Side-chain edits in a minibinder for 5-formyltetrahydrofolate cyclo-ligase

The target is 5-formyltetrahydrofolate cyclo-ligase from Planctomycetota.

Target sequence: MTETAPGTDLPAAQRKQAIREQAHANRREQPDKDEVSRQITDRLMAMPEYQQAGTVMYYVDVRAEVRTRHALPDALASGKRIVVPWCNDEGELELFHLETMDELEIGMYRILEPKQDLRRLPEKQVPVEELDLIIVPGVGFDPQGGRTGHGKGYYDKLLENARAETPLVALAFECQMFDEIPMQSHDIYMDKVVTEARVYDGRGRQ

Starting binder sequence: GLDLFDISGFTNDQIDELESYLDEIKELAKAFSKDGGKLTPEELEALRQSPEYQQDKYFLKKLFGITEEQILAYIEAVQ

The predicted pose of the binder on its target:
């Protein structure tokens, strides 16, 4: 069961803040994140949308996000073209064709991202319109695919140029699900939200 | 909170993003506080060494130009 969103009587901005605070607390307390993350990525990989996709963008987990890094070796072995985003100096996402795990490095900030000498190579660049499936993170979600928190701003910029039919799939622990996220008219709904409990069918882009 | 930072020129989406990182910093400070009060110097150092803090520091700097000094001032202010 999704959690009732806190702050129902507050203005929208304060409601979003209350939801983010609760979601952060819930996610911090999520037990067995590595094992539960494996259940989530297993469920993702079983979806027809995933099985049909030739080129898949995986976010690489940071903080207490669903751990995608454990799924990357299997994804690479599948024969799909795996793409990971990294945040450039302008605060925008660039797309990197990941071919082996040793192309990633952990810097002083404990962020796993493409090696500096590889990330700008022309042959590693992937146009966003070539993505067949886009996997994104967030802090709070609802069953309609509403999303708030980390990465929303720069993932939304990336999505401006993605093909309209490319599925947007969020990964979340069930504890990050709320009954409703306050969404504005320009906010992008996910097509699917995948948790350890189920696949929620969101509104998607319209 | 946001009055500690120069947010002139940020869009509403950027401000929402900044608030999300600051909310996580606030939650980290609560999590590292044994009694729910002000962090001891030991607790603050443990927070600073945590992967979550280091990752938030990275994004706060990269996306908003926010320094660790500013983050530490924010932690002091929200205790």
């Amino acid at each position: 069961m999704t959690e009732t969103a806190p702050g129902t009587d507050l203005p929208a901005a304060q409601r979003k803040q209350a939801i983010r605070e609760q979601a952060h607390a819930n996610r911090r307390e999520q037990p067995d994140k590595d094992e539960v993350s494996r259940q989530i990525t297993d469920r993702l990989m079983a979806m027809p949308e995933y099985q049909q996709a030739g080129t898949v963008m995986y976010y690489v987990d940071v903080r207490a996000e669903v751990r995608t890094r454990h799924a990357l070796p299997d994804a690479l072995a599948s024969g799909k073209r795996i793409v990971v985003p990294w945040c450039n100096d302008e605060g925008e996402l660039e797309l990197f064709h990941l071919e082996t795990m040793d192309e990633l490095e952990i810097g002083m900030y404990r962020i796993l991202e493409p090696k500096q000498d590889l990330r700008r190579l022309p042959e590693k660049q992937v146009p966003v319109e070539e993505l067949d499936l886009i996997i994104v993170p967030g802090v709070g979600f609802d069953p309609q695919g509403g999303r708030t928190g980390h990465g929303k701003g720069y993932y939304d910029k990336l999505l401006e140029n993605a093909r309209a039919e490319t599925p947007l799939v969020a990964l979340a622990f069930e504890c990050q699900m709320f009954d409703e996220i306050p969404m504005q008219s320009h906010d992008i709904y996910m097509d699917k939200v995948v948790t350890e409990a189920r696949v929620y069918d969101g509104r998607g882009r319209q | 909170g946001l009055d500690l930072f120069d947010i002139s020129g940020f869009t509403n989406d950027q401000i929402d993003e900044l608030e999300s990182y600051l909310d996580e910093i606030k939650e980290l400070a609560k999590a590292f506080s044994k009694d729910g009060g002000k962090l001891t110097p030991e607790e603050l150092e443990a927070l600073r060494q945590s992967p979550e803090y280091q990752q938030d520091k990275y994004f706060l700097k990269k996306l908003f130009g926010i320094t660790e000094e500013q983050i530490l001032a924010y932690i002091e202010a929200v205790q």

All structures and binding effects described here are computed predictions, and none has been measured.

Q: Step 1 changes binder proline 51 to glutamate. Pro51, in helix 3, rests against the target's Arg110. How does the variant compare with the starting design?

A: It ranks better and becomes the best design so far, so Glu51 is carried forward. Glu51 still lies against Arg110, and the binder's Asp16 gains a salt bridge to target Lys152. A negative charge beside an arginine may help, as may removing a proline from a helix.

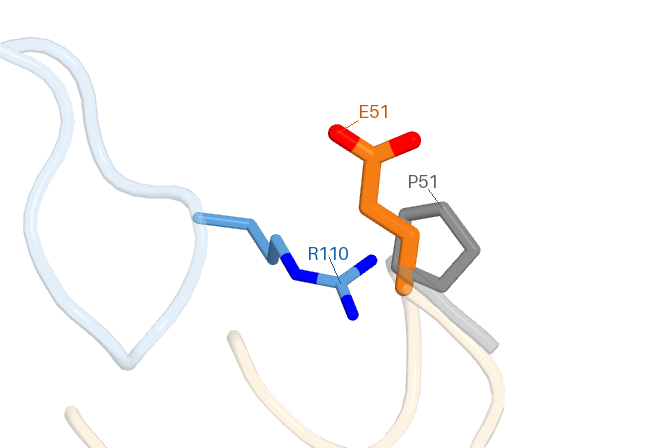
Proline 51 to glutamate beside target Arg110, with the old side chain in gray, the new one in orange and the target's residues in blue. The close-ups each come from a single predicted structure, whose polar contacts are dashed; the discussion ignores those that don't recur across predictions.

Q: Step 2 changes binder alanine 31 to threonine, at a helix 1 position touching the target's Arg28. What does a larger, polar side chain do here?

A: The modelled interaction is essentially unchanged, and Ala31 stays. Thr31 touches the same arginine, and its hydroxyl appears to find no partner on the target.

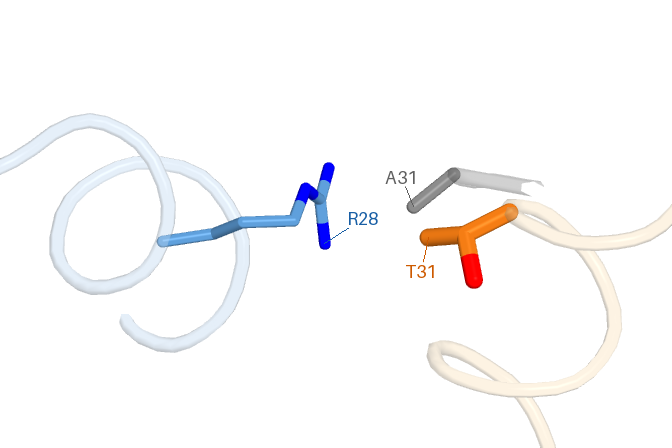
Alanine 31 to threonine, shown with target Arg28.

Q: Step 3 changes binder glutamine 55 to methionine. From helix 3, Gln55 nestles among the target's Val62, Arg63, Arg110 and Ile111 and hydrogen bonds to the backbone of both arginines. How does methionine compare?

A: The variant is expected to be a far weaker binder and is set aside. Met55 still meets Val62, Arg63 and Ile111, but the hydrogen bonds are gone. Methionine has similar reach and no amide, so it probably covers polar backbone groups in these target loops without satisfying them.

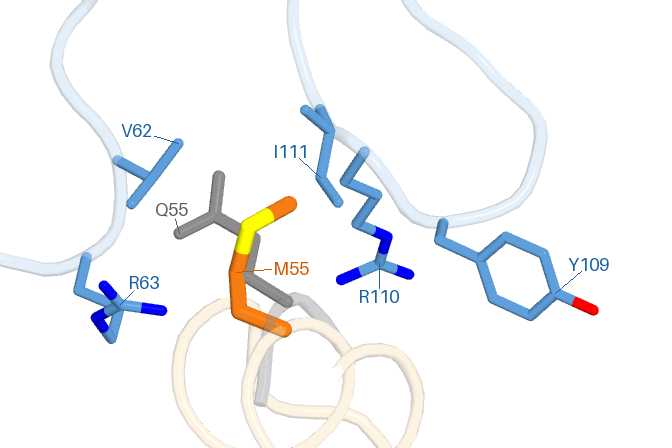
Glutamine 55 to methionine among target Val62, Arg63, Tyr109, Arg110 and Ile111.

Q: Step 4 makes two binder edits, serine 20 to glutamate and lysine 62 to histidine. Ser20, in helix 1, sits against target Gly149 and hydrogen bonds to His150 and, through its own backbone, His24. Lys62, in helix 3, lies along target Cys87 and Asn88, bonds to the Cys87 backbone and forms a salt bridge with Asp89. What follows?

A: The modelled interface deteriorates sharply, and neither edit is kept. Glu20 contacts target Arg20 and Gly149, but of the serine's hydrogen bonds it retains only the one to the His150 backbone. His62 merely grazes target Asn88, Asp89 and Gly91. Crowding at position 20 and the lost charge pair at 62 are both plausible causes, and this step cannot separate them.

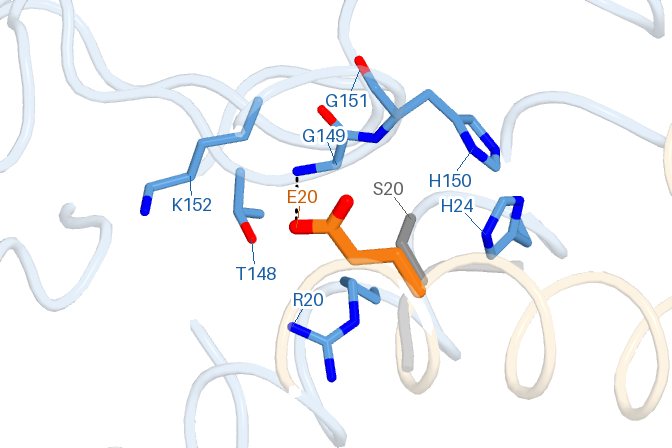
Serine 20 to glutamate, with target Arg20, His24 and the stretch from Thr148 to Lys152.

Q: Step 5 changes binder glutamate 24 to lysine. Glu24, in helix 1, contacts the target's His24 and His150 and forms salt bridges with Arg27 and Arg63. What happens when its charge is reversed?

A: The design ranks far worse, so Glu24 stays. The variant cannot be placed reliably on the target, which leaves its contacts unknown. The likely cause is that a positive side chain now faces the arginines that attracted the glutamate.

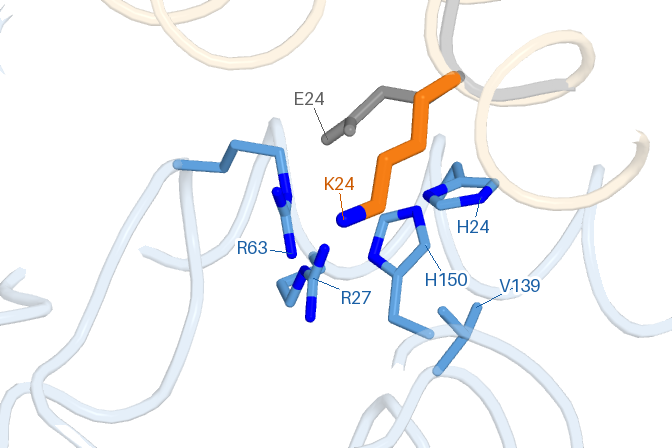
Glutamate 24 to lysine, overlaid on the earlier design's pose, with target His24, Arg27, Arg63, Val139 and His150.

Q: Step 6 changes binder glutamate 19 to leucine and glutamine 55 to glutamate. Glu19, in helix 1, forms a salt bridge with target Arg20, while Gln55 bonds to the backbone of target Arg63 and Arg110. How does the pair fare?

A: The modelled interaction gets weaker, and both edits are dropped. Leu19 only brushes Arg20, and Glu55 keeps the bond to Arg63 but loses the one to Arg110. Glutamate has nearly the shape of glutamine but cannot donate a hydrogen bond, which may matter here. The salt bridge lost at position 19 could also contribute.

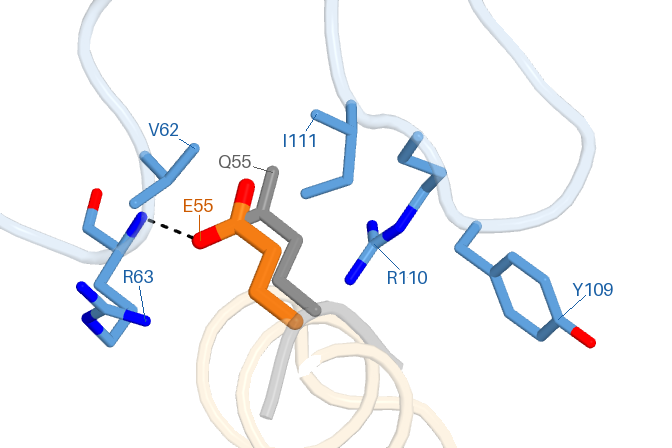
Glutamine 55 to glutamate, with target Val62, Arg63 and Tyr109 to Ile111.

Q: Step 7 changes binder glutamine 55 to aspartate, this time as a single edit. Gln55 spans the target loops that carry Arg63 and Arg110. How does a short acidic side chain do between them?

A: This variant is expected to be a much weaker binder and is not kept. No dependable bound arrangement emerges, so there are no contacts to inspect. Aspartate is probably too short to link the two backbones, and it lacks the amide donor. Nearby arginines seem not to be enough to make a site suit an acid.

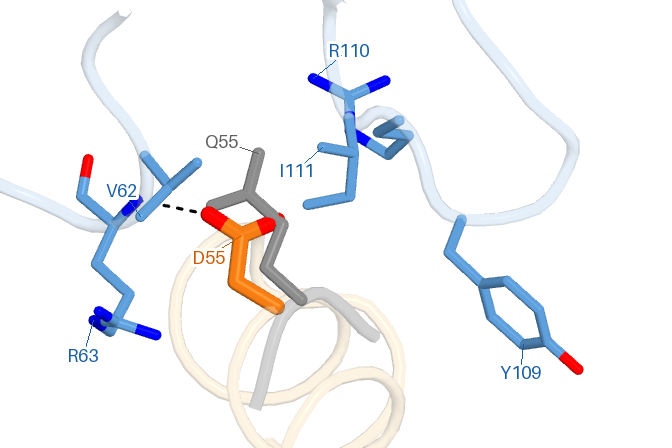
Glutamine 55 to aspartate, drawn with target Val62, Arg63, Tyr109, Arg110 and Ile111.

Q: Step 8 changes binder tyrosine 58 to phenylalanine. This helix 3 tyrosine leans on the target's Tyr109 and Ile111 and hydrogen bonds to Glu113. What does removing its hydroxyl do?

A: The design ranks about the same, and Tyr58 remains. Phe58 gives up the bond to Glu113 and preserves the contacts with Tyr109 and Ile111, which suggests that the ring does most of the work.

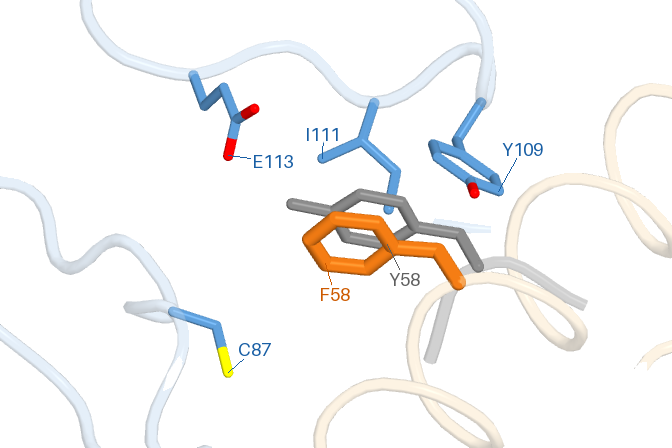
Tyrosine 58 to phenylalanine near target Cys87, Tyr109, Ile111 and Glu113.

Q: Step 9 changes binder lysine 62 to glycine. Lys62 reaches the target's Cys87 and Asn88 and pairs with Asp89. What is the effect of having no side chain here?

A: The modelled interface deteriorates, so Lys62 is retained. Gly62 makes only faint contact with target Cys87 and Gly91, without the salt bridge or the bond to the Cys87 backbone. These losses probably explain the result, and glycine may also loosen helix 3.

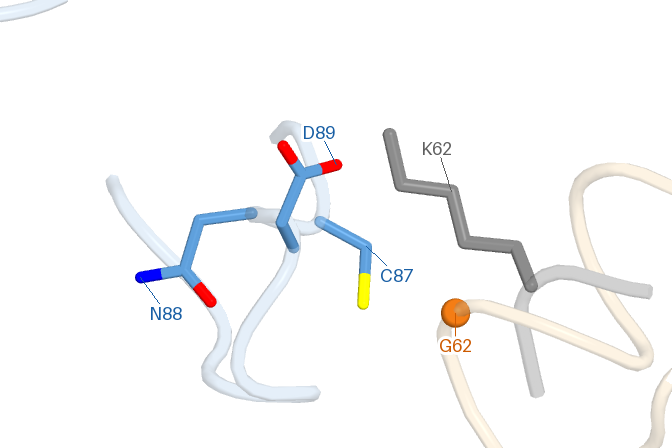
Lysine 62 to glycine beside target Cys87, Asn88 and Asp89.

Q: Step 10 changes binder leucine 28 to aspartate. Leu28, in helix 1, lies against the target's Arg28. How does a negative charge compare with a nonpolar contact?

A: Predicted binding holds roughly level, and Leu28 stays. Asp28 leaves target Arg28 and forms a salt bridge with Arg63. That arginine already pairs with the binder's Glu24 and Asp56, so another acid may add only enough to offset the lost contact.

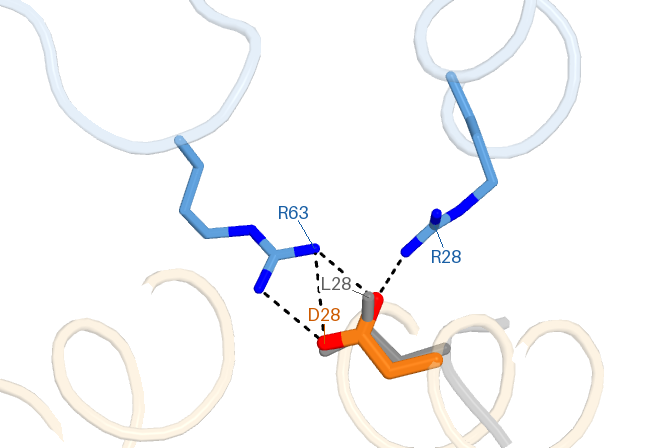
Leucine 28 to aspartate, with target Arg28 and Arg63.

Q: Step 11 changes binder lysine 26 to methionine. Lys26, in helix 1, forms a salt bridge with the target's Glu21. What happens without the charge?

A: The ranking hardly moves, and the best design so far keeps Lys26. Met26 has no consistent contact with the target. The salt bridge seems to be worth little, as is often the case when water competes for both charges.

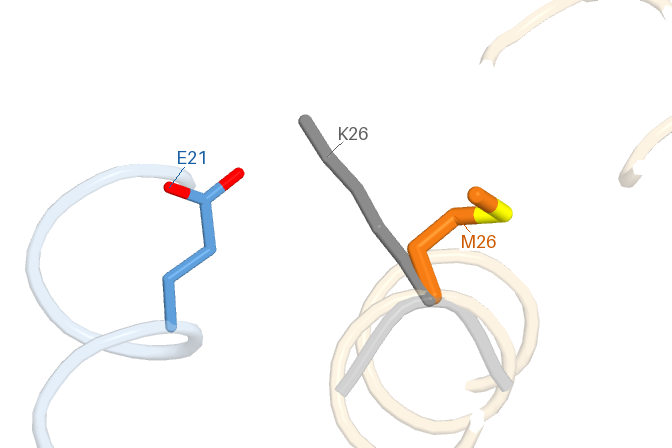
Lysine 26 to methionine, shown with target Glu21.

Q: Step 12 changes binder alanine 31 to glutamate and phenylalanine 59 to isoleucine. Ala31 touches target Arg28, and Phe59, in helix 3, sits against target Val62 and Ile111. Where does this combination land?

A: The modelled interaction gets much weaker, and both edits are discarded. Glu31 adds a salt bridge with Arg28, while Ile59 keeps Ile111 and loses Val62. The smaller, branched isoleucine may fill this nonpolar patch poorly, but the step does not show how much each edit costs.

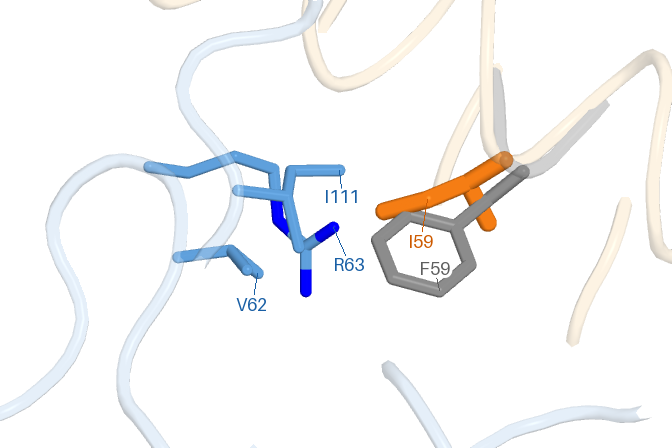
Phenylalanine 59 to isoleucine, with target Val62, Arg63 and Ile111.

Q: Step 13 changes binder aspartate 56 to leucine and tyrosine 58 to arginine, both in helix 3. Asp56 forms a salt bridge with target Arg63, and Tyr58 meets target Tyr109, Ile111 and Glu113. What is the result?

A: The variant ranks far worse and is left behind. Its position on the target is too uncertain for contacts to be read. It removes both a partner for Arg63 and an aromatic ring, and it adds positive charge near an arginine-rich surface. Any of these could be responsible.

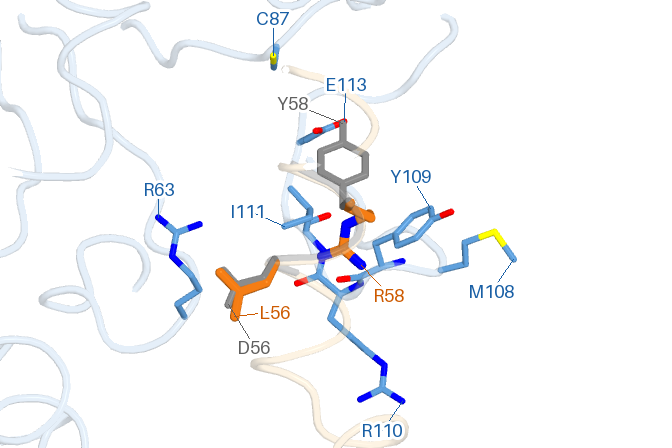
Aspartate 56 to leucine and tyrosine 58 to arginine, overlaid on the earlier design's pose, with target Arg63, Cys87, Met108 to Ile111 and Glu113.

Q: Step 14 changes binder glutamate 27 to valine. Glu27, in helix 1, touches His24 on a target helix. How does a small nonpolar side chain fare?

A: The modelled interface improves, and Val27 joins Glu51 in the best design so far. The valine fits against the target's Glu21 and Ala25 as well as His24. It probably suits this helix face more closely, and it also removes a negative charge from the vicinity of Glu21.

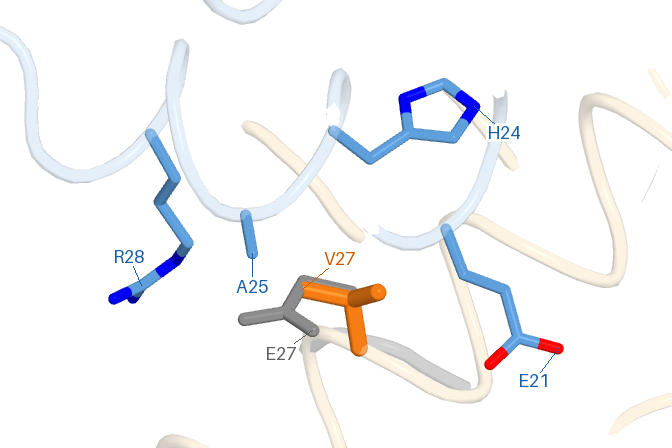
Glutamate 27 to valine, with target Glu21, His24, Ala25 and Arg28.

Q: Step 15 changes binder phenylalanine 59 to isoleucine alone, in the design that now carries Val27. Phe59 still contacts target Val62 and Ile111. What does the edit do by itself?

A: The result is expected to be a weaker binder, so Phe59 stays. This time Ile59 holds Val62 and loses Ile111. In both variants isoleucine reaches just one side of the patch, suggesting that the broad ring is what spans it.

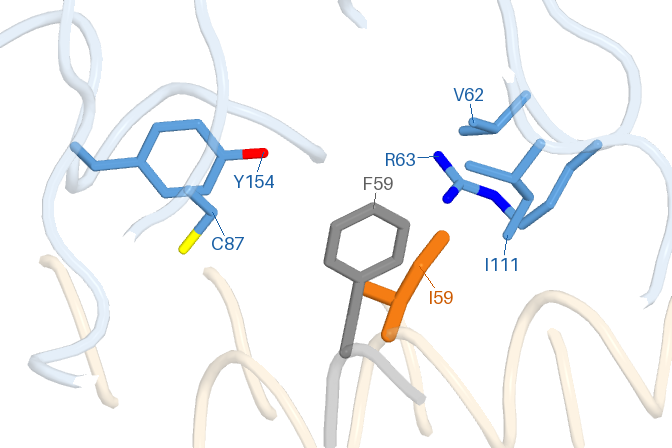
Phenylalanine 59 to isoleucine among target Val62, Arg63, Cys87, Ile111 and Tyr154.

Q: Step 16 changes binder glutamine 55 to leucine. Here Gln55 touches target Val62, Arg63 and Ile111 and bonds to the backbone of Arg63 and Arg110. How does a branched hydrocarbon compare?

A: It ranks worse, and Gln55 is retained. Leu55 touches Val62, Arg63 and Ile111 too, but makes no hydrogen bonds. As with methionine, filling the space does not seem to make up for the missing amide.

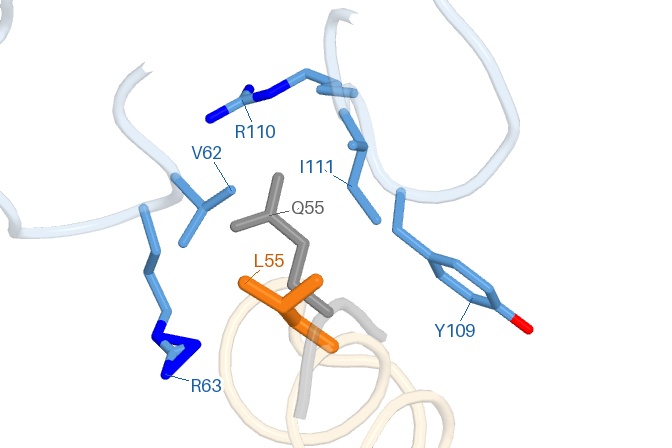
Glutamine 55 to leucine, with target Val62, Arg63 and Tyr109 to Ile111.

Q: Step 17 changes binder aspartate 13 to threonine and glutamate 19 to glutamine, both in helix 1. Asp13 forms a salt bridge with target Lys152 and lies near Asp156 and Asp187, while Glu19 pairs with target Arg20. What happens when both become neutral?

A: The modelled interaction gets stronger, and both edits are kept. Thr13 touches and hydrogen bonds to target Asp156, and Gln19 rests against target Gln17. The binder's Asn12 and Asp16 also gain contact with target His186. Relief of repulsion between acids may outweigh the lost salt bridges, though neither edit can be credited alone.

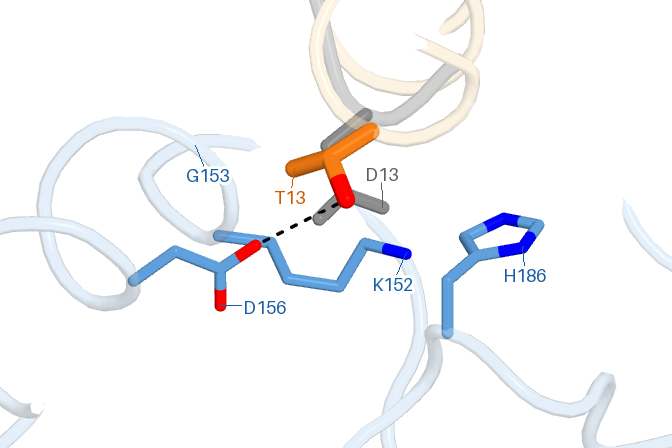
Aspartate 13 to threonine, with target Lys152, Gly153, Asp156 and His186.

The best design overall comes from step 17 and carries aspartate 13 to threonine, glutamate 19 to glutamine, glutamate 27 to valine and proline 51 to glutamate. It ranks far better than the start, and its interface is predicted with confidence.

Final binder sequence: GLDLFDISGFTNTQIDELQSYLDEIKVLAKAFSKDGGKLTPEELEALRQSEEYQQDKYFLKKLFGITEEQILAYIEAVQ

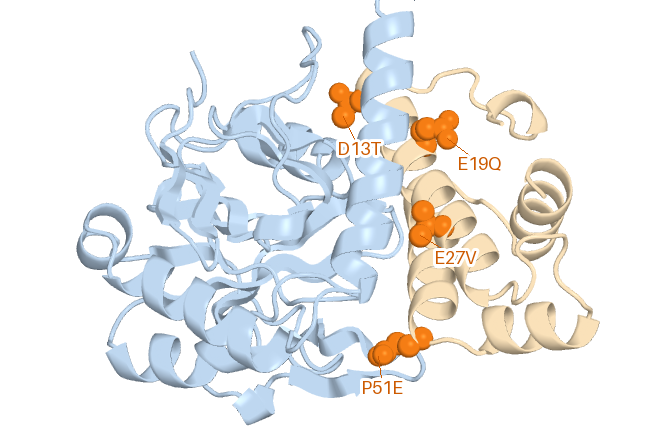
The whole final complex, with the target in pale blue, the binder in pale orange and the side chains that differ from the start as orange spheres.

Against this target, the predictions favor a binder whose helices 1 and 3 combine well-placed polar groups with close nonpolar contact. In helix 3 they favor glutamine at 55, bonding to the backbone around target Arg63 and Arg110, and phenylalanine at 59, spanning target Val62 and Ile111. Lysine suits position 62, where it reaches target Cys87 and Asp89, and glutamate suits 51, beside target Arg110. Either tyrosine or phenylalanine serves at 58.

In helix 1 the predictions favor glutamate at 24, facing target Arg63, and a compact nonpolar side chain such as valine at 27. The support for neutral polar residues at binder positions 13 and 19, a small serine at 20 and, in helix 3, aspartate at 56 comes only from paired edits and is less certain. Binder positions 26, 28 and 31 tolerate the single edits tried.

The predictions argue against a positive charge at binder position 24, an acid or a nonpolar side chain at 55, and the loss of the ring at 59 or the lysine at 62. They also give little reason to add salt bridges for their own sake, since the value of a charge appears to depend on all of its neighbors.